The target is a globin domain-containing protein from Adineta.

Target sequence: MGCSDSKSADALQPASDELDNMKARLTQRLLNRDATKTHSKNAFAAVLNKYPDAKKVFRVPETTSADTQLVDTKEVKAASDKILSHYMDLAKTADSNLDDAIQKKAEELKKQGVKAEHVKCYGEALAQNAVKDTDNKLTAEEEKAWKNSVNNITAKLTAAMNKLP

Starting binder: GLERLIRRIRREIKIAIRLYRQGKFLKAIEKLEDIKDLVHERISKIKDEIDELENKDKKKIKKLKREIKRLRRILKILFAMRKMAWKRP

Backbone model:
Amino acid sequence: MGCSDSKSADALQPASDELDNMKARLTQRLLNRDATKTHSKNAFAAVLNKYPDAKKVFRVPETTSADTQLVDTKEVKAASDKILSHYMDLAKTADSNLDDAIQKKAEELKKQGVKAEHVKCYGEALAQNAVKDTDNKLTAEEEKAWKNSVNNITAKLTAAMNKLP
Amino acid sequence: GLERLIRRIRREIKIAIRLYRQGKFLKAIEKLEDIKDLVHERISKIKDEIDELENKDKKKIKKLKREIKRLRRILKILFAMRKMAWKRP
Repeated sequence: MGCSDSKSADALQPASDELDNMKARLTQRLLNRDATKTHSKNAFAAVLNKYPDAKKVFRVPETTSADTQLVDTKEVKAASDKILSHYMDLAKTADSNLDDAIQKKAEELKKQGVKAEHVKCYGEALAQNAVKDTDNKLTAEEEKAWKNSVNNITAKLTAAMNKLP
Repeated sequence: GLERLIRRIRREIKIAIRLYRQGKFLKAIEKLEDIKDLVHERISKIKDEIDELENKDKKKIKKLKREIKRLRRILKILFAMRKMAWKRP
């Protein structure tokens, strides 16, 4: 017999839809952490390292080093924050509106000159919990939720960008 | 100061414990995430302050590093509470 306050929480828990909504909000909160800005900066550095055209596309100085110490310029922070904001906007978007939101973001990125390969590289690096931040640890379940959310957005966004004329 | 923030954190942890005892596990986690954000914001500000000092005041830098250590102990507590609450049905 479980404690009614803890084990029989089914009587006190919200409906299944409300529980799913709360999990989604918590996953979106994981994406909106200050540590995520650091993950975004590191993911963007990976794009700069792999794709020589990325500096021009994202309007960062051609002298910008992808070295972690030098990647911390105002221009790099602005570019990485902007890419992250696209992910955050999509993470906040209701399922019924998501296809339209994905399409709009894909069009914005392609108009900017961003390629699907840049987004794929960024998203794969962002999904990897590579930053060993002892101050902001995630549980295994939270890490999975993080990776699933980022990978889903990346897959949909790159697919949409690849379909544009 | 730091002591004012720690008093606020203690109050918020009591709220998270109340939510947990009521079986509102996801709301307890949401509260714990709020508290974690306050702690990280302060750590970030302290790190910026240390960087601005550029080793010019080693006594103050040592004091600031001790403040970060106190905040990190709070993060360990929050992590343990969140881990427990996240796994509940």

Every structure and outcome here is a computed prediction, and none has been measured.

## Trial 1: E33R

The swap E33R, in the binder's second helix, is predicted to be harmful. E33 rests against target R29 and lies near the negative charge of target E142. Arginine might seem a better neighbour for E142, but the variant cannot be placed reliably on the target. One possible cause is repulsion from R29. The starting design remains the parent, the best design so far.

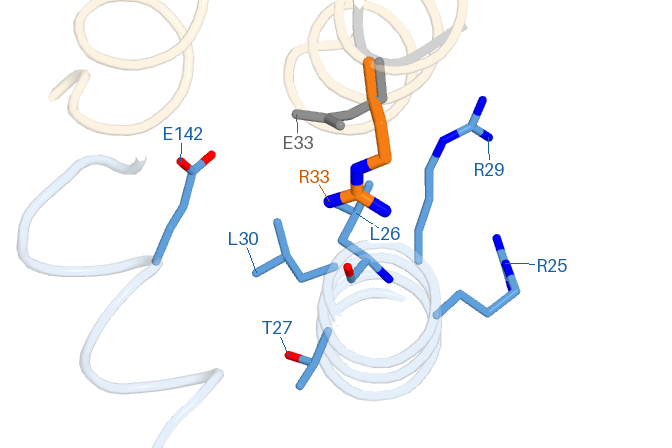
E33R, with the variant laid onto the parent's pose near target R29 and E142, showing the old side chain in gray, the new in orange and the target in blue. In every panel, a dashed line is a polar contact in that particular model; the description keeps to bonds found in a majority of the models.

## Trial 2: D34G and K36R

Together, D34G and K36R underperform the parent in silico. Binder D34 forms a salt bridge with target R29, while binder K36 only grazes target R33 and N136. The variant has no dependable binding position. Glycine removes the bridging charge and tends to loosen helices, making it the likelier culprit, though neither swap is tried alone.

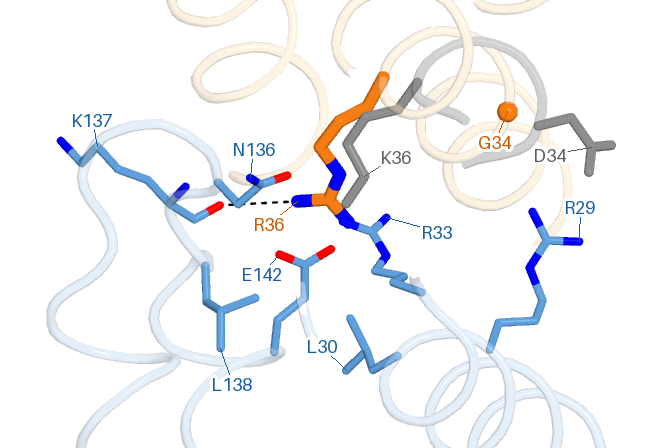
D34G and K36R near target R29, R33 and N136.

## Trial 3: L75Y

L75Y, in the third helix, is predicted to be harmful. The leucine lies against D135 in a target loop. With tyrosine, the binder's placement becomes uncertain, so there are no new contacts to interpret. The larger ring may be hard to accommodate here.

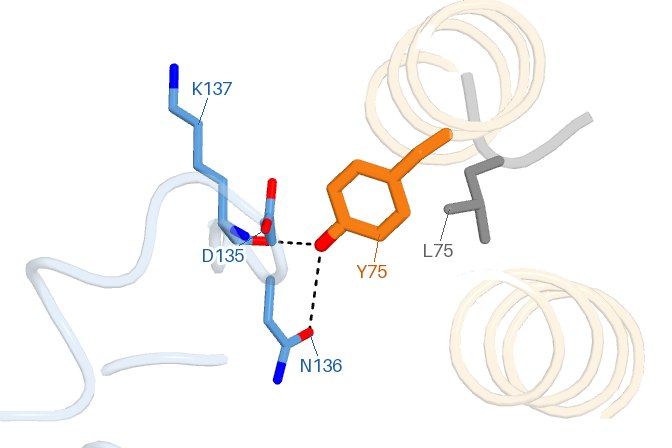
L75Y beside target D135, N136 and K137.

## Trial 4: R21L and R72K

This pair underperforms by a wide margin in silico. Binder R21, in the first helix, has no consistent contact with the target, whereas binder R72 touches target D135 and forms a salt bridge with it. The variant finds no reliable pose. Lysine keeps the charge but lacks arginine's reach and forked hydrogen-bonding tip. That could matter, as could an effect of R21L on the binder's fold.

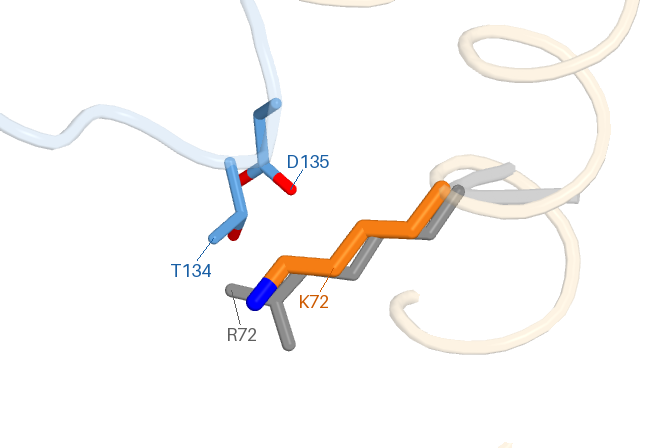
R72K near target T134 and D135, with the variant laid onto the parent's pose.

## Trial 5: E33L and R82E

E33L with R82E is predicted to be very helpful, and the variant becomes the parent. Where the glutamate at 33 met target R29 and sat near E142, leucine nestles against target M22, L26 and R29, with a backbone hydrogen bond to R29. A nonpolar side chain plausibly suits this greasy face of the target helix.

Binder R82 had a salt bridge to target E142 and a hydrogen bond to the backbone of K137. Glutamate gives up both and instead touches and hydrogen-bonds to target T139, despite the like charge of E142 nearby.

The whole binder also shifts. Its K36 now pairs with target E142, its H40 hydrogen-bonds to target R33, and its W86 reaches target M22. The gain belongs to the two swaps and the new pose together.

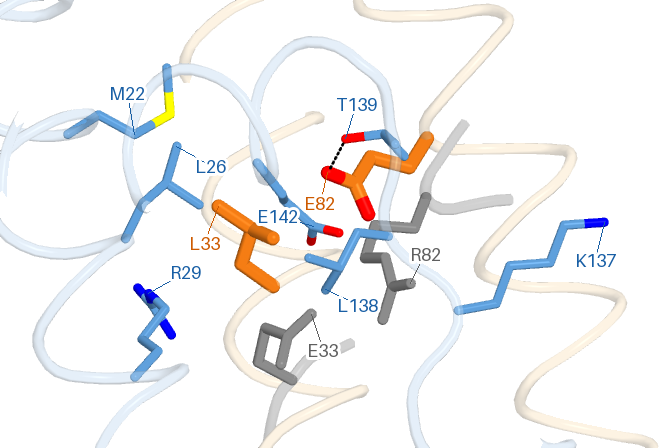
E33L and R82E among target M22, L26, R29, T139 and E142.

## Trial 6: E82S and W86R

In silico, E82S with W86R underperforms badly. In the parent, E82 hydrogen-bonds to target T139, and W86 spreads across target L19, M22, L26, T139 and E141. The variant has no trustworthy placement. Putting a charge in place of a broad ring on a largely nonpolar patch is probably costly, but the short serine may share the blame.

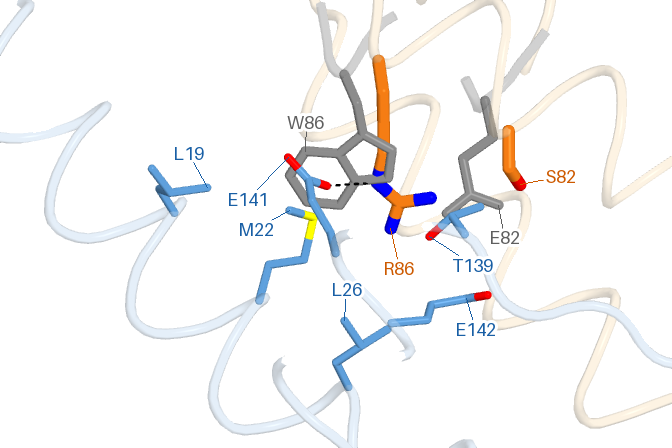
E82S and W86R near target L19, M22, L26, T139 and E141.

## Trial 7: K83E

K83E outperforms the parent in silico and is carried forward. The lysine, in the third helix, only brushes target T139. Glutamate settles against T139 and hydrogen-bonds to the backbone of target A140, although binder D37 loses some close contact with target R29. A140 begins a helix, where exposed backbone NH groups typically welcome a negative side chain, which may explain the gain.

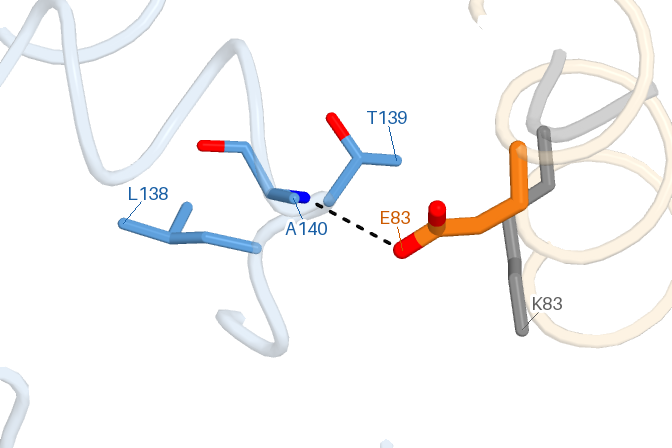
K83E beside target L138, T139 and A140.

## Trial 8: E83L

The prediction for E83L is that it is harmful. Leucine still lies against target T139 but cannot make glutamate's hydrogen bond to A140, and binder E82 loses its bond to T139 as well. Added contacts from binder D37 to target R29 and from binder W86 to T139 do not compensate. Position 83 appears to need polar bonding as well as a fit.

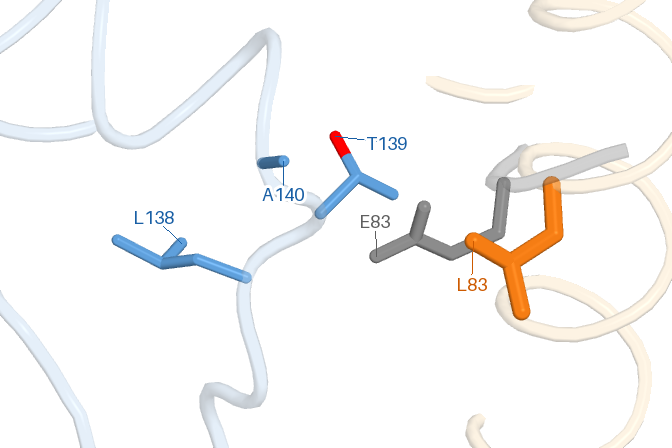
E83L beside target T139 and A140.

## Trial 9: I43D and E83Q

These two swaps are predicted to be very harmful. Binder I43, in the second helix, makes glancing contact with target D135, and the aspartate makes no lasting contact. Glutamine at 83 loses the bond to target A140 and hardly meets T139. Binder K47 and R72 also both lose their salt bridges to D135. A new negative charge near D135 may disturb that pairing, but the effects of the two swaps cannot be separated.

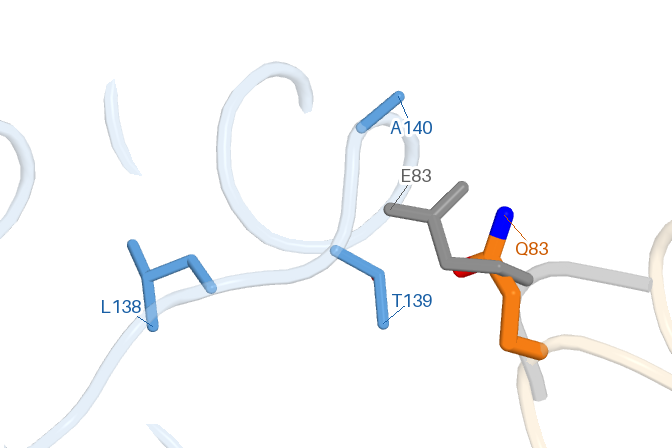
E83Q beside target T139 and A140.

## Trial 10: S44L and E83L

S44L with E83L strongly underperforms in silico. Binder S44 touches target D34, a contact the leucine does not hold. At 83, leucine again keeps T139 but loses A140. Binder H40 trades its packing against target R33 for N136, binder L33 leaves target M22, and binder K36 gains a hydrogen bond to the backbone of target K137. Since E83L alone costs less, S44L probably adds to the damage.

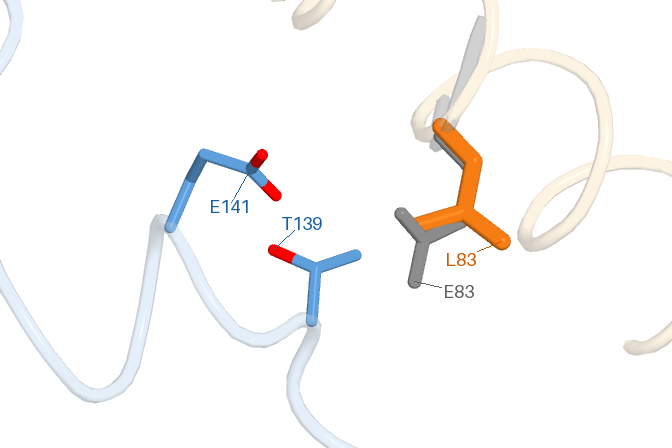
E83L near target T139 and E141, with the old binder laid onto the new pose.

## Trial 11: L26M

L26M is predicted to be harmless, ranking about level with the parent, which is kept. In the binder's second helix, methionine covers the same target residues as leucine: E18, L19 and M22. Both side chains are nonpolar and similar in size, so either seems able to fill this spot.

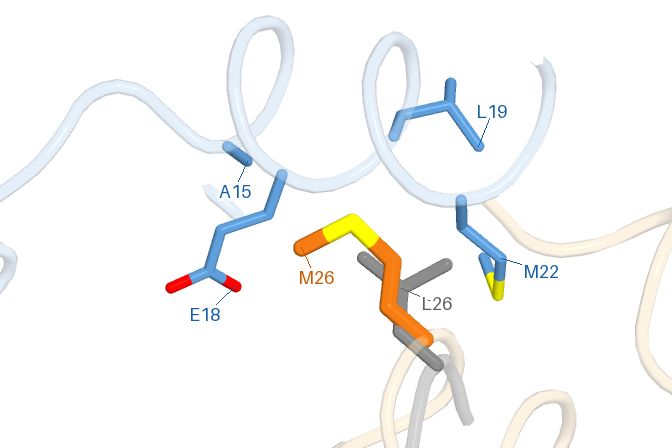
L26M against target E18, L19 and M22.

## Trial 12: F79E

With F79E, the design underperforms in silico. The phenylalanine, in the third helix, lies along the target loop of K137, L138 and T139. Glutamate loses L138 and only skims the other two. It forms no salt bridge with K137, suggesting that this loop is better served by a broad nonpolar surface than by an opposite charge.

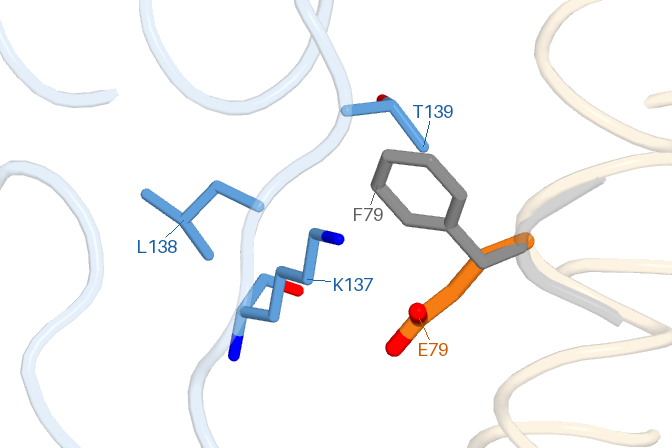
F79E along target K137, L138 and T139.

## Trial 13: E82Y

E82Y is predicted to be strongly harmful. Tyrosine keeps glutamate's contact and hydrogen bond with target T139, adds a bond to target E141 and removes the like charge near E142. Locally, nothing explains the loss. On the neighbouring helix, however, binder L33 loses its packing against target M22 and R29, while binder E30 moves against M22. The bulky ring may alter how the whole binder sits.

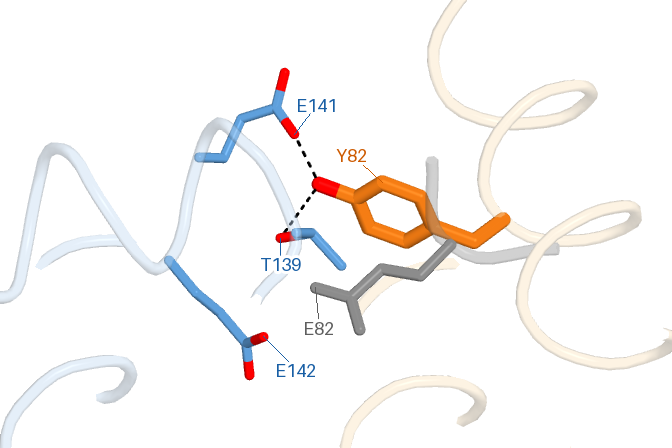
E82Y near target T139, E141 and E142.

## Trial 14: K27P

K27P comes out as harmless in the prediction, with no clear gain, so the parent stays. Binder K27 scarcely reaches target E18, and proline makes no stable contact. Binder L33 loses touch with target M22, while binder E82 gains contact with target E142. Proline usually disrupts helices, but it may be tolerated here because it lies near the start of the second helix.

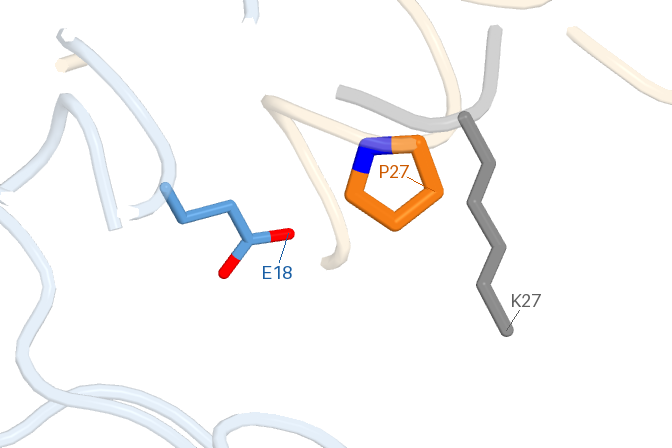
K27P near target E18.

## Trial 15: E82D

E82D underperforms the parent in silico. Aspartate still touches target T139 and still sits near the like charge of E142, but the hydrogen bond to T139 is gone. Binder L33 also loses target M22, and new contacts from binder D37 and W86 do not make up the difference. With the charge unchanged, the shorter reach is the likely problem.

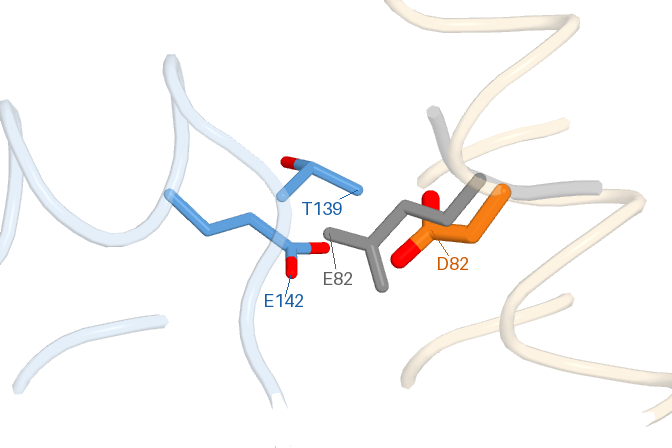
E82D near target T139 and E142.

## The resulting design

The best design is the variant from trial 7, carrying E33L, R82E and K83E. It greatly outperforms the starting binder in silico, and its interface is predicted with confidence.

Final binder: GLERLIRRIRREIKIAIRLYRQGKFLKAIEKLLDIKDLVHERISKIKDEIDELENKDKKKIKKLKREIKRLRRILKILFAMEEMAWKRP

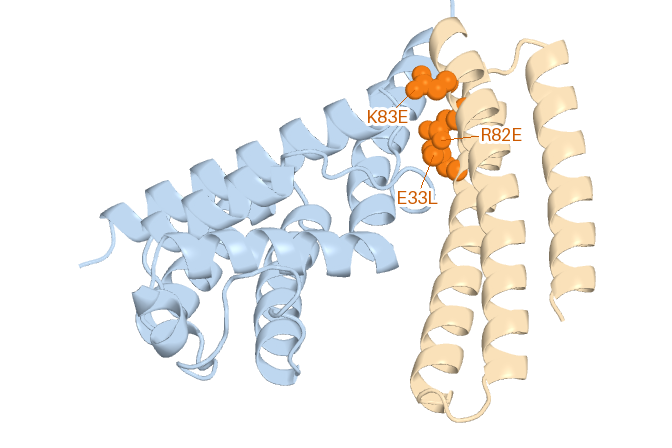
The final complex, with the target in pale blue, the binder in pale orange and the side chains that differ from the start as orange spheres.

## What the target wants

The predictions favor nonpolar cover for the target helix bearing L19, M22 and L26. Binder L26, I29, L33 and W86 supply it, and methionine serves equally at 26. Along the target's K137 to T139 loop, they favor phenylalanine over glutamate at binder position 79.

They also favor glutamate at binder positions 82 and 83, hydrogen-bonding to target T139 and the A140 backbone. Aspartate or tyrosine at 82, and lysine or leucine at 83, all fare worse.

Salt bridges complete the modelled interface. Binder E30 pairs with target R25, binder D34 and D37 with target R29, binder K36 with target E142, and binder K47 and R72 with target D135. These look worth keeping, although none is tested by a single swap.

The predictions disfavor arginine at binder position 33 and tyrosine at 75. Less certainly, because they come only in pairs, they warn against glycine at 34, aspartate at 43, leucine at 44 and arginine at 86.